Reviewing a minibinder against a Bacillus nucleotidyltransferase domain

The surface covered by the binder was a helical stretch and its flanking loops, where aromatic side chains lay among acidic ones. It belonged to a polymerase beta nucleotidyltransferase domain-containing protein from Bacillus, and the sequence used may be just one domain of it. All structures here were predicted, and every verdict on binding was computed from them rather than measured.

Target sequence: MQKHEKELRYIQTRLLNTPFVKVAYIFGSHARKEATSSSDYDIAIETTHISVGEFQWLWFQLMEELDGTGKVDAVHLNTLSNSELKRHILREGKLFAQRI

Starting binder, 79 residues: MSEEEEERRLRREYRDIKRQLQEIIERMERQGETEELRRRLRRLYEENREKLERIARRSRRLRRKAEPLLKLMERLVSQ

The two are predicted to dock like this:
């Protein structure tokens, strides 16, 4: 691996153990085209019904547990309003985690 | 105060703020996002914004935690 292999494995395990997570994809952050992110990877996460605040809290806790550096970031697929980005993620993202 | 004692104090302050935020979020999950809970969240942010900034300035280790917590609170308050 590749940068961040341990961080990615930790995140994957935590997502698999989080009941409201359905599926996650990993993709390159370049597709995000956002000035606010300097990450190398983004994780797109689809959940059951939860609030945006609950999602943001999950990601904060994961990053704090990792002492994360911001090289891996996340988007919440359920509330993502950018349909072009969502389509890109679904076509080009790699399956990262899947719960039943 | 020694550097070690200051670091322990800053860590305690950080954890206390994080715990208070966690309690608000957990109540929002149970009760929904009520006006009371939104006010508590805003007050927590306003009362602790400068403290988190100070923690980030004083400890390089805690900066990696305090800055993300501050950004999270800013996002939650702005919703």
């Amino acid at each position: 691996m590749q940068k961040h292999e341990k961080e990615l494995r930790y995140i994957q395990t935590r997502l698999l153990n989080t009941p409201f997570v359905k599926v996650a994809y990993i993709f390159g952050s370049h597709a995000r085209k956002e000035a606010t992110s300097s990450s190398d990877y983004d994780i797109a996460i689809e959940t059951t019904h939860i609030s945006v605040g609950e999602f943001q809290w999950l990601w904060f806790q994961l990053m704090e547990e990792l002492d994360g550096t911001g090289k891996v970031d996340a988007v919440h697929l359920n509330t993502l309003s950018n349909s072009e980005l969502k389509r890109h993620i679904l076509r080009e993202g790699k399956l990262f985690a899947q719960r039943i | 105060m020694s550097e070690e004692e200051e670091e322990r104090r800053l860590r305690r302050e950080y954890r206390d703020i994080k715990r208070q935020l966690q309690e608000i979020i957990e109540r929002m999950e149970r009760q929904g996002e009520t006006e009371e809970l939104r006010r508590r969240l805003r007050r927590l942010y306003e009362e602790n914004r400068e403290k988190l900034e100070r923690i980030a300035r004083r400890s390089r280790r805690l900066r990696r935690k305090a800055e993300p917590l501050l950004k999270l609170m800013e996002r939650l308050v702005s919703q």

The binder initially met the target with its first and third helices. From the first, K18, L21, Q22 and I25 gathered around target W57, while Y14 and K18 reached target E64. From the third, P68, L69 and L72 lay against target F60. Every substitution below was made in the binder and judged against the working design, the best one up to that round.

Round 1 combined Y14L with R75L and was predicted to be severely damaging. Binder Y14 had hydrogen-bonded to target E64 and rested against it, whereas R75 only grazed target Q56. Leucine cannot supply that hydrogen bond, but the variant could not be placed reliably on the target, and neither change could be blamed alone.

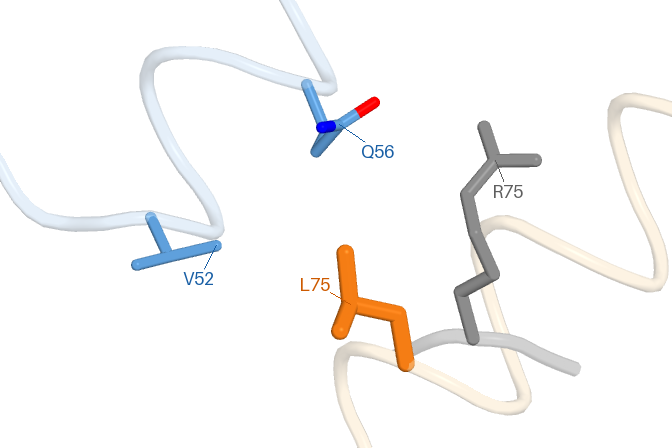
R75L is shown near target V52 and Q56, with the old side chain in gray, the new one in orange and target residues in blue. Each close-up shows one of several predicted models, with close polar atoms joined by dashes; a bond that most other predictions lack is treated as absent in the text.

In round 2, Y14N alone was predicted to be deleterious. Asparagine kept no steady contact with the target, and binder K65 also stopped packing against target E64. Although polar, asparagine was probably too short to reach the carboxylate as tyrosine had.

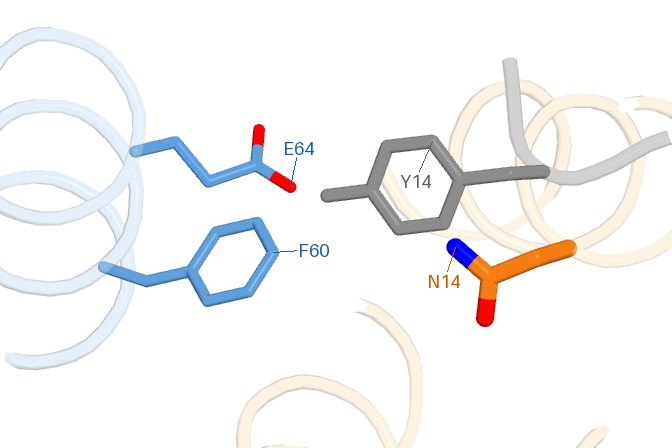
Y14N is shown with target F60 and E64.

K65Y, in round 3, was predicted to be damaging. The third-helix lysine had donated a hydrogen bond to the backbone of target E64. Tyrosine still lay against E64 but bonded to target D67 instead. Removing a positive charge beside two acids may have cost more than the new bond returned.

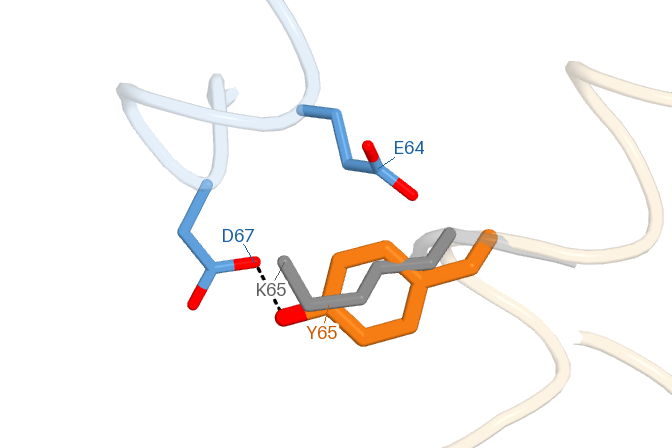
K65Y is shown with target E64 and D67.

Round 4 tested K18V, which was predicted to be strongly deleterious. Lysine had done two jobs, laying its hydrocarbon stem along target W57, F60 and E64 and forming a salt bridge with E64. Valine touched only F60, and binder E29, K65 and P68 lost packing contacts too. K65 picked up a salt bridge to E64, evidently without making up for the missing reach and charge.

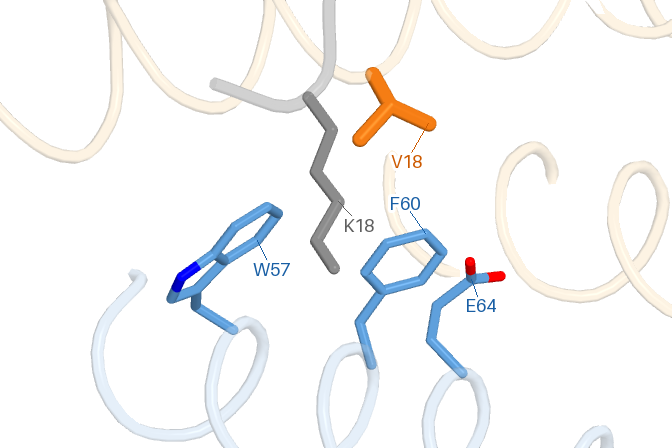
K18V is shown with target W57, F60 and E64.

The substitution in round 5, Q22M, was predicted to be highly damaging. Glutamine had rested on target W57, and methionine might seem a natural partner for an indole ring, yet no dependable complex emerged. The contacts left this unexplained, though the position may prefer a polar tip.

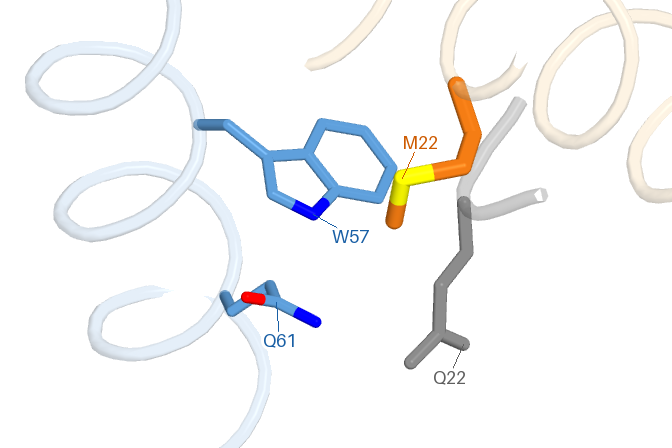
Q22M is shown with target W57 and Q61.

Y14K and L69Y, paired in round 6, were predicted to be strongly deleterious. They replaced the binder's tyrosine at target E64 and its leucine on target F60, and the binding arrangement became uncertain. Lysine could in principle pair with E64, and the larger ring might crowd F60, but neither idea could be checked.

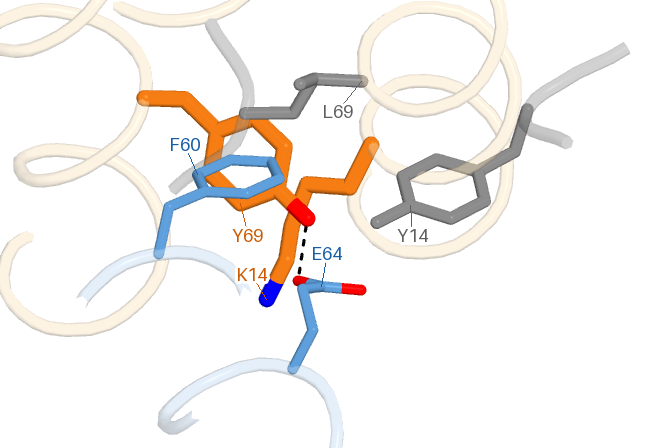
L69Y and Y14K are shown with target F60 and E64.

For round 7, the combination of Y14F and L76E was predicted to be very damaging, with no trustworthy placement of the binder. Phenylalanine lacked the hydroxyl that had bonded to target E64, while glutamate put a charge where leucine had covered target G53, close to the acidic E54. Either could have contributed.

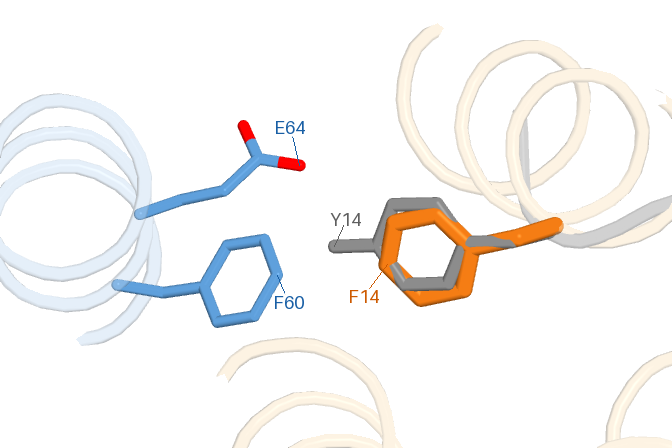
Y14F is shown with target F60 and E64, with the variant laid onto the earlier design's pose.

Round 8 introduced Q22R, which was predicted to be beneficial. Arginine kept the packing on target W57 and added a salt bridge to target E54. Elsewhere, binder K18 gained a hydrogen bond to target Q61, and binder E29 traded its packing on E54 for a bond to the backbone of target S51. A long stem with a charged end appeared to suit an aromatic ring next to an acid, consistent with the poor showing of methionine. Q22R entered the working design.

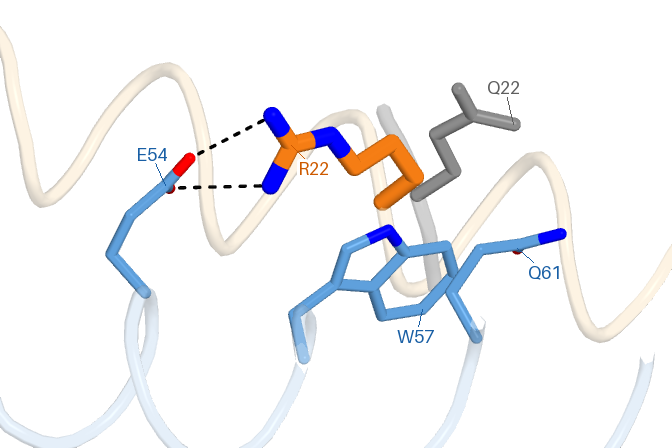
Q22R is shown with target E54, W57 and Q61.

In round 9, R75A was predicted to be deleterious. Both arginine and alanine made only glancing contact with target Q56, so direct interactions did not account for the difference. The loss of positive charge facing an acidic surface was one possibility.

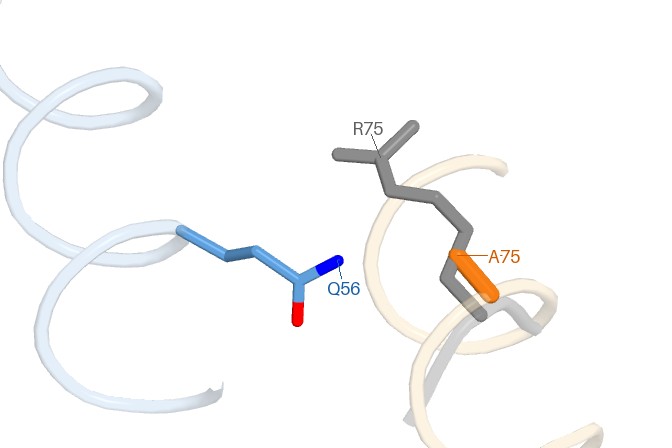
R75A is shown with target Q56.

Together, E13Q and P68L in round 10 were predicted to be advantageous. Binder position 13 had no steady target contact before or after. At position 68, proline had touched target F60, and leucine extended that contact to target M63, although binder K18 lost its bond to target Q61. Wider hydrophobic coverage and a residue better suited to a helix offered a plausible explanation, but P68L was never tested alone. Both substitutions were carried forward.

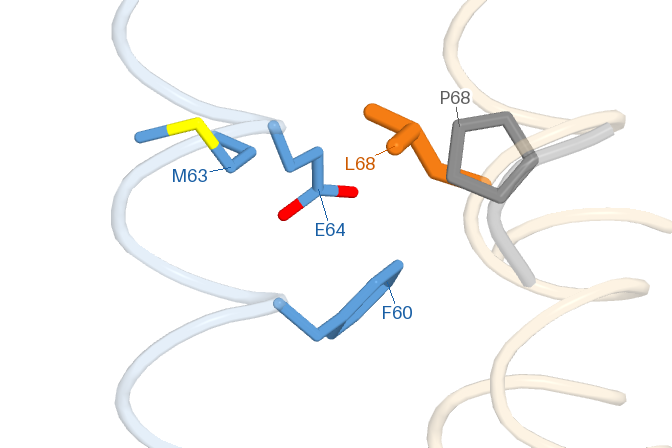
P68L is shown with target F60, M63 and E64.

Round 11 joined I25V to K65Y and was predicted to be tolerated, with little change overall. The shorter valine kept isoleucine's contact with target G53 but lost target W57. Tyrosine again bonded to target D67, this time replacing a lysine that merely packed against target E64. That reduced role might explain the contrast with round 3, though the valine could also have mattered. Neither was retained.

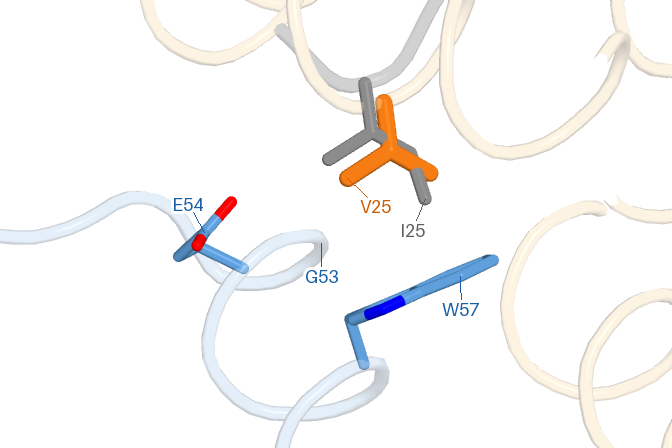
I25V is shown with target G53, E54 and W57.

K18I with K65R, in round 12, was predicted to be severely deleterious. Arginine made salt bridges to target E64 and D67 and a hydrogen bond to the backbone of target M63. Isoleucine, however, gave up the lysine's contact with target W57 and its bridge to E64. Binder R22 also lost its bridge to target E54, and binder E29 a bond to target S51. As in round 4, charge pairing from position 65 did not appear to compensate for removing K18.

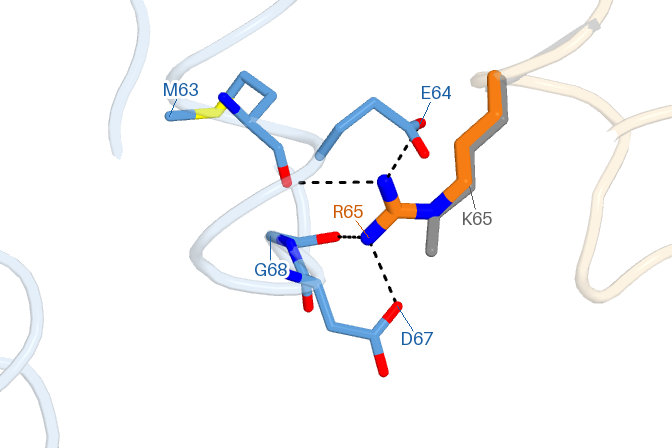
K65R is shown with target M63, E64, D67 and G68, with the old binder laid onto the new pose.

Round 13 made the single substitution L72Y, predicted to be highly damaging. Tyrosine retained the leucine's contacts with target Q56, W57 and F60 and even added a hydrogen bond to the backbone of target G53. The contacts therefore gave no clear cause, but a broad, rigid ring may have fitted poorly in this central space.

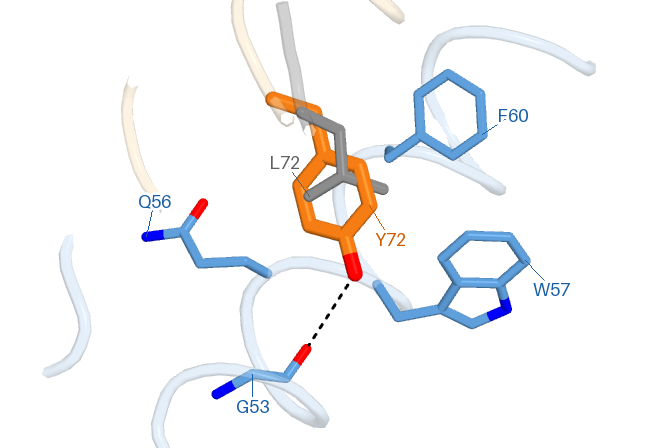
L72Y is shown with target G53, Q56, W57 and F60.

E29D was predicted to be neutral in round 14. Like glutamate, aspartate bonded to both the side chain and backbone of target S51, and it also packed against that residue. Its negative charge remained close to target E54, so shortening the side chain changed little. The working design kept E29.

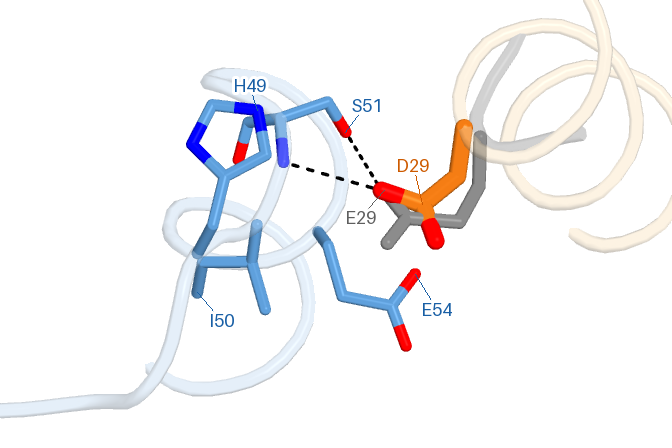
E29D is shown with target H49, I50, S51 and E54.

The pair in round 15, R42E and K71T, was predicted to be beneficial. Position 42, on the binder's second helix, stayed out of steady contact. K71 had also lacked a partner, but threonine settled against target W59, as did binder L72. Binder R64 gained hydrogen bonds to the backbone of target L66 and G70, while binder K65 lost its packing on target E64. The gain may have come from a small repositioning of the third helix, although the two substitutions were not separated. Both joined the working design.

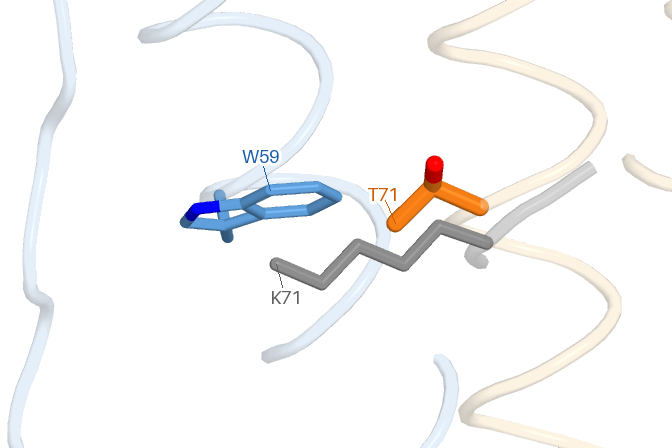
K71T is shown with target W59.

In round 16, E29P and L72F were predicted to be strongly damaging. Proline lost both hydrogen bonds to target S51 and may have disturbed the first helix. Phenylalanine touched the same target residues as leucine, namely Q56, W57, W59 and F60. Binder K65 gained packing on target E64 and D67, but binder R64 lost its bonds to the backbone of target M63, L66 and G68. The result echoed L72Y, though proline could have been responsible as well.

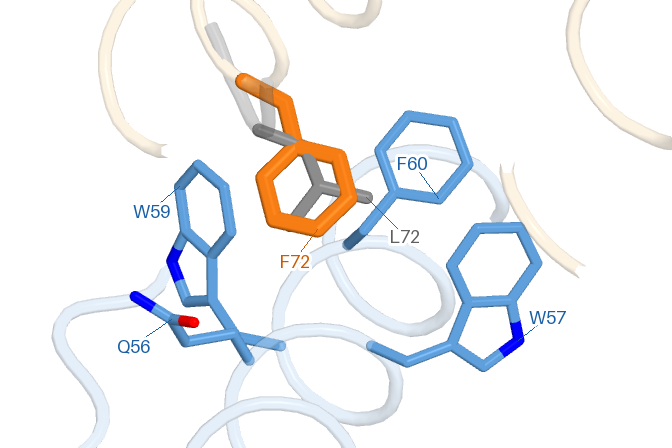
L72F is shown with target Q56, W57, W59 and F60.

Round 17 reversed a charge with E74R and was predicted to be neutral. Neither side chain held a steady contact with the target, suggesting that extra positive charge did little at this spot. The substitution was not kept.

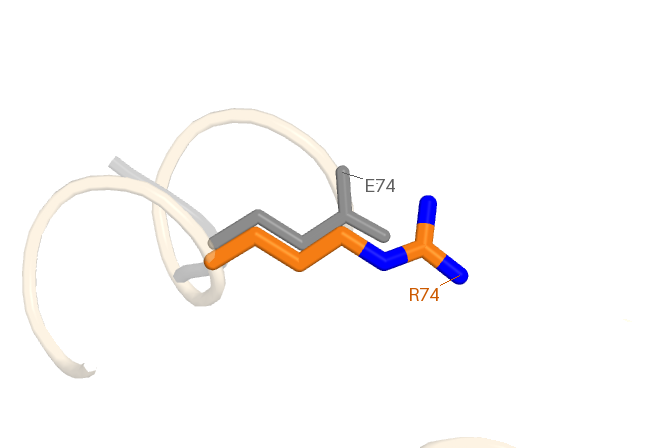
E74R is shown, with no target residue close enough to be drawn.

When R22L and L72S were combined in round 18, they were predicted to be severely damaging. No reliable complex was obtained. Leucine could not reproduce the arginine's salt bridge to target E54, and serine offered little to cover target W57, W59 and F60. Their separate costs remained unknown.

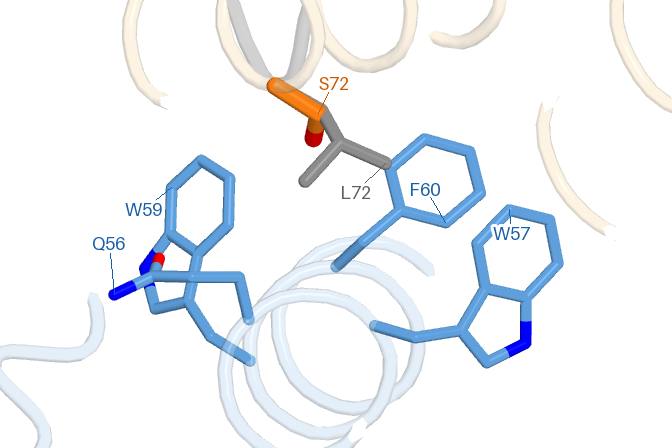
L72S is shown with target Q56, W57, W59 and F60, with the variant laid onto the earlier design's pose.

Round 19 paired K18V with R22F and was predicted to be strongly deleterious. The original residues had both packed on target W57 while forming salt bridges to target E64 and E54, respectively. With hydrophobic residues in both places, the binder had no convincing position on the target, in line with the earlier losses at these sites.

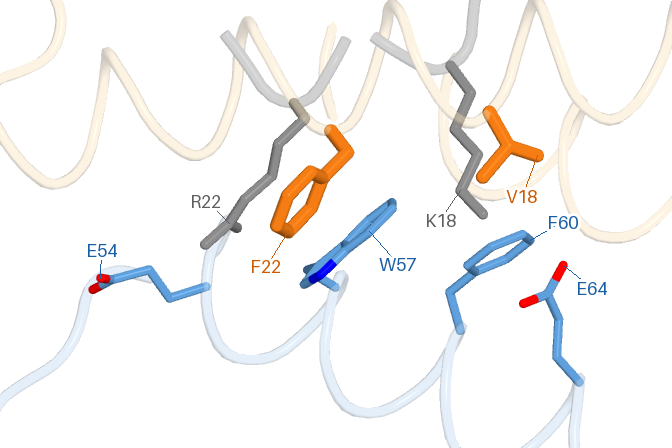
K18V and R22F are shown with target E54, W57, F60 and E64.

The best design overall was the one from round 15, carrying E13Q, Q22R, R42E, P68L and K71T. It was predicted to bind far better than the starting design, and its interface was modelled with confidence.

Final binder: MSEEEEERRLRRQYRDIKRQLREIIERMERQGETEELRRRLERLYEENREKLERIARRSRRLRRKAELLLTLMERLVSQ

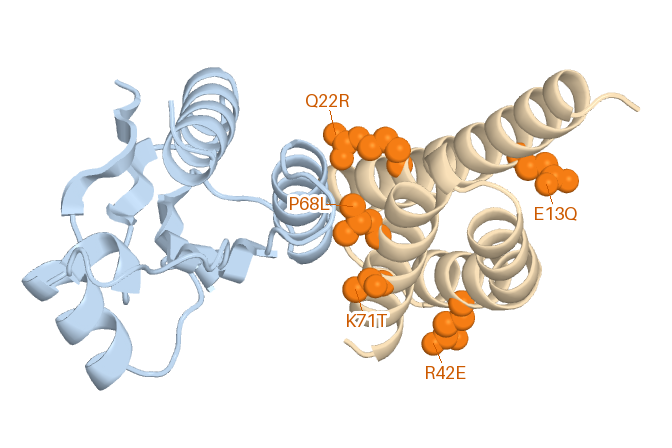
The whole final complex is shown with the target in pale blue, the binder in pale orange and the side chains that differ from the start as orange spheres.

For this target, the predictions favored aliphatic packing over the aromatic residues, bordered by long, positively charged side chains. On the binder's first helix, K18 and R22 lay against target W57 while pairing with target E64 and E54. Binder L21 and I25 added cover on W57, and either acid at position 29 could bond to target S51. On the third helix, L68, L69 and L72 covered target F60, with L68 reaching target M63 and T71 and L72 meeting target W59. Binder R64 bonded to the target backbone at M63 and along the following loop, while R75 and L76 met target Q56.

The predictions argued against hydrophobic replacements at binder positions 18 and 22, against alanine at 75, and against tyrosine at 72, where phenylalanine and serine also fared badly in combinations. They favored keeping Y14, since every variant replacing it did worse, although it was not among the final contacts. Extra hydrogen bonds or salt bridges were no guarantee of better predicted binding, and the most favored designs extended the interface while preserving its leucine packing and flanking charge pairs.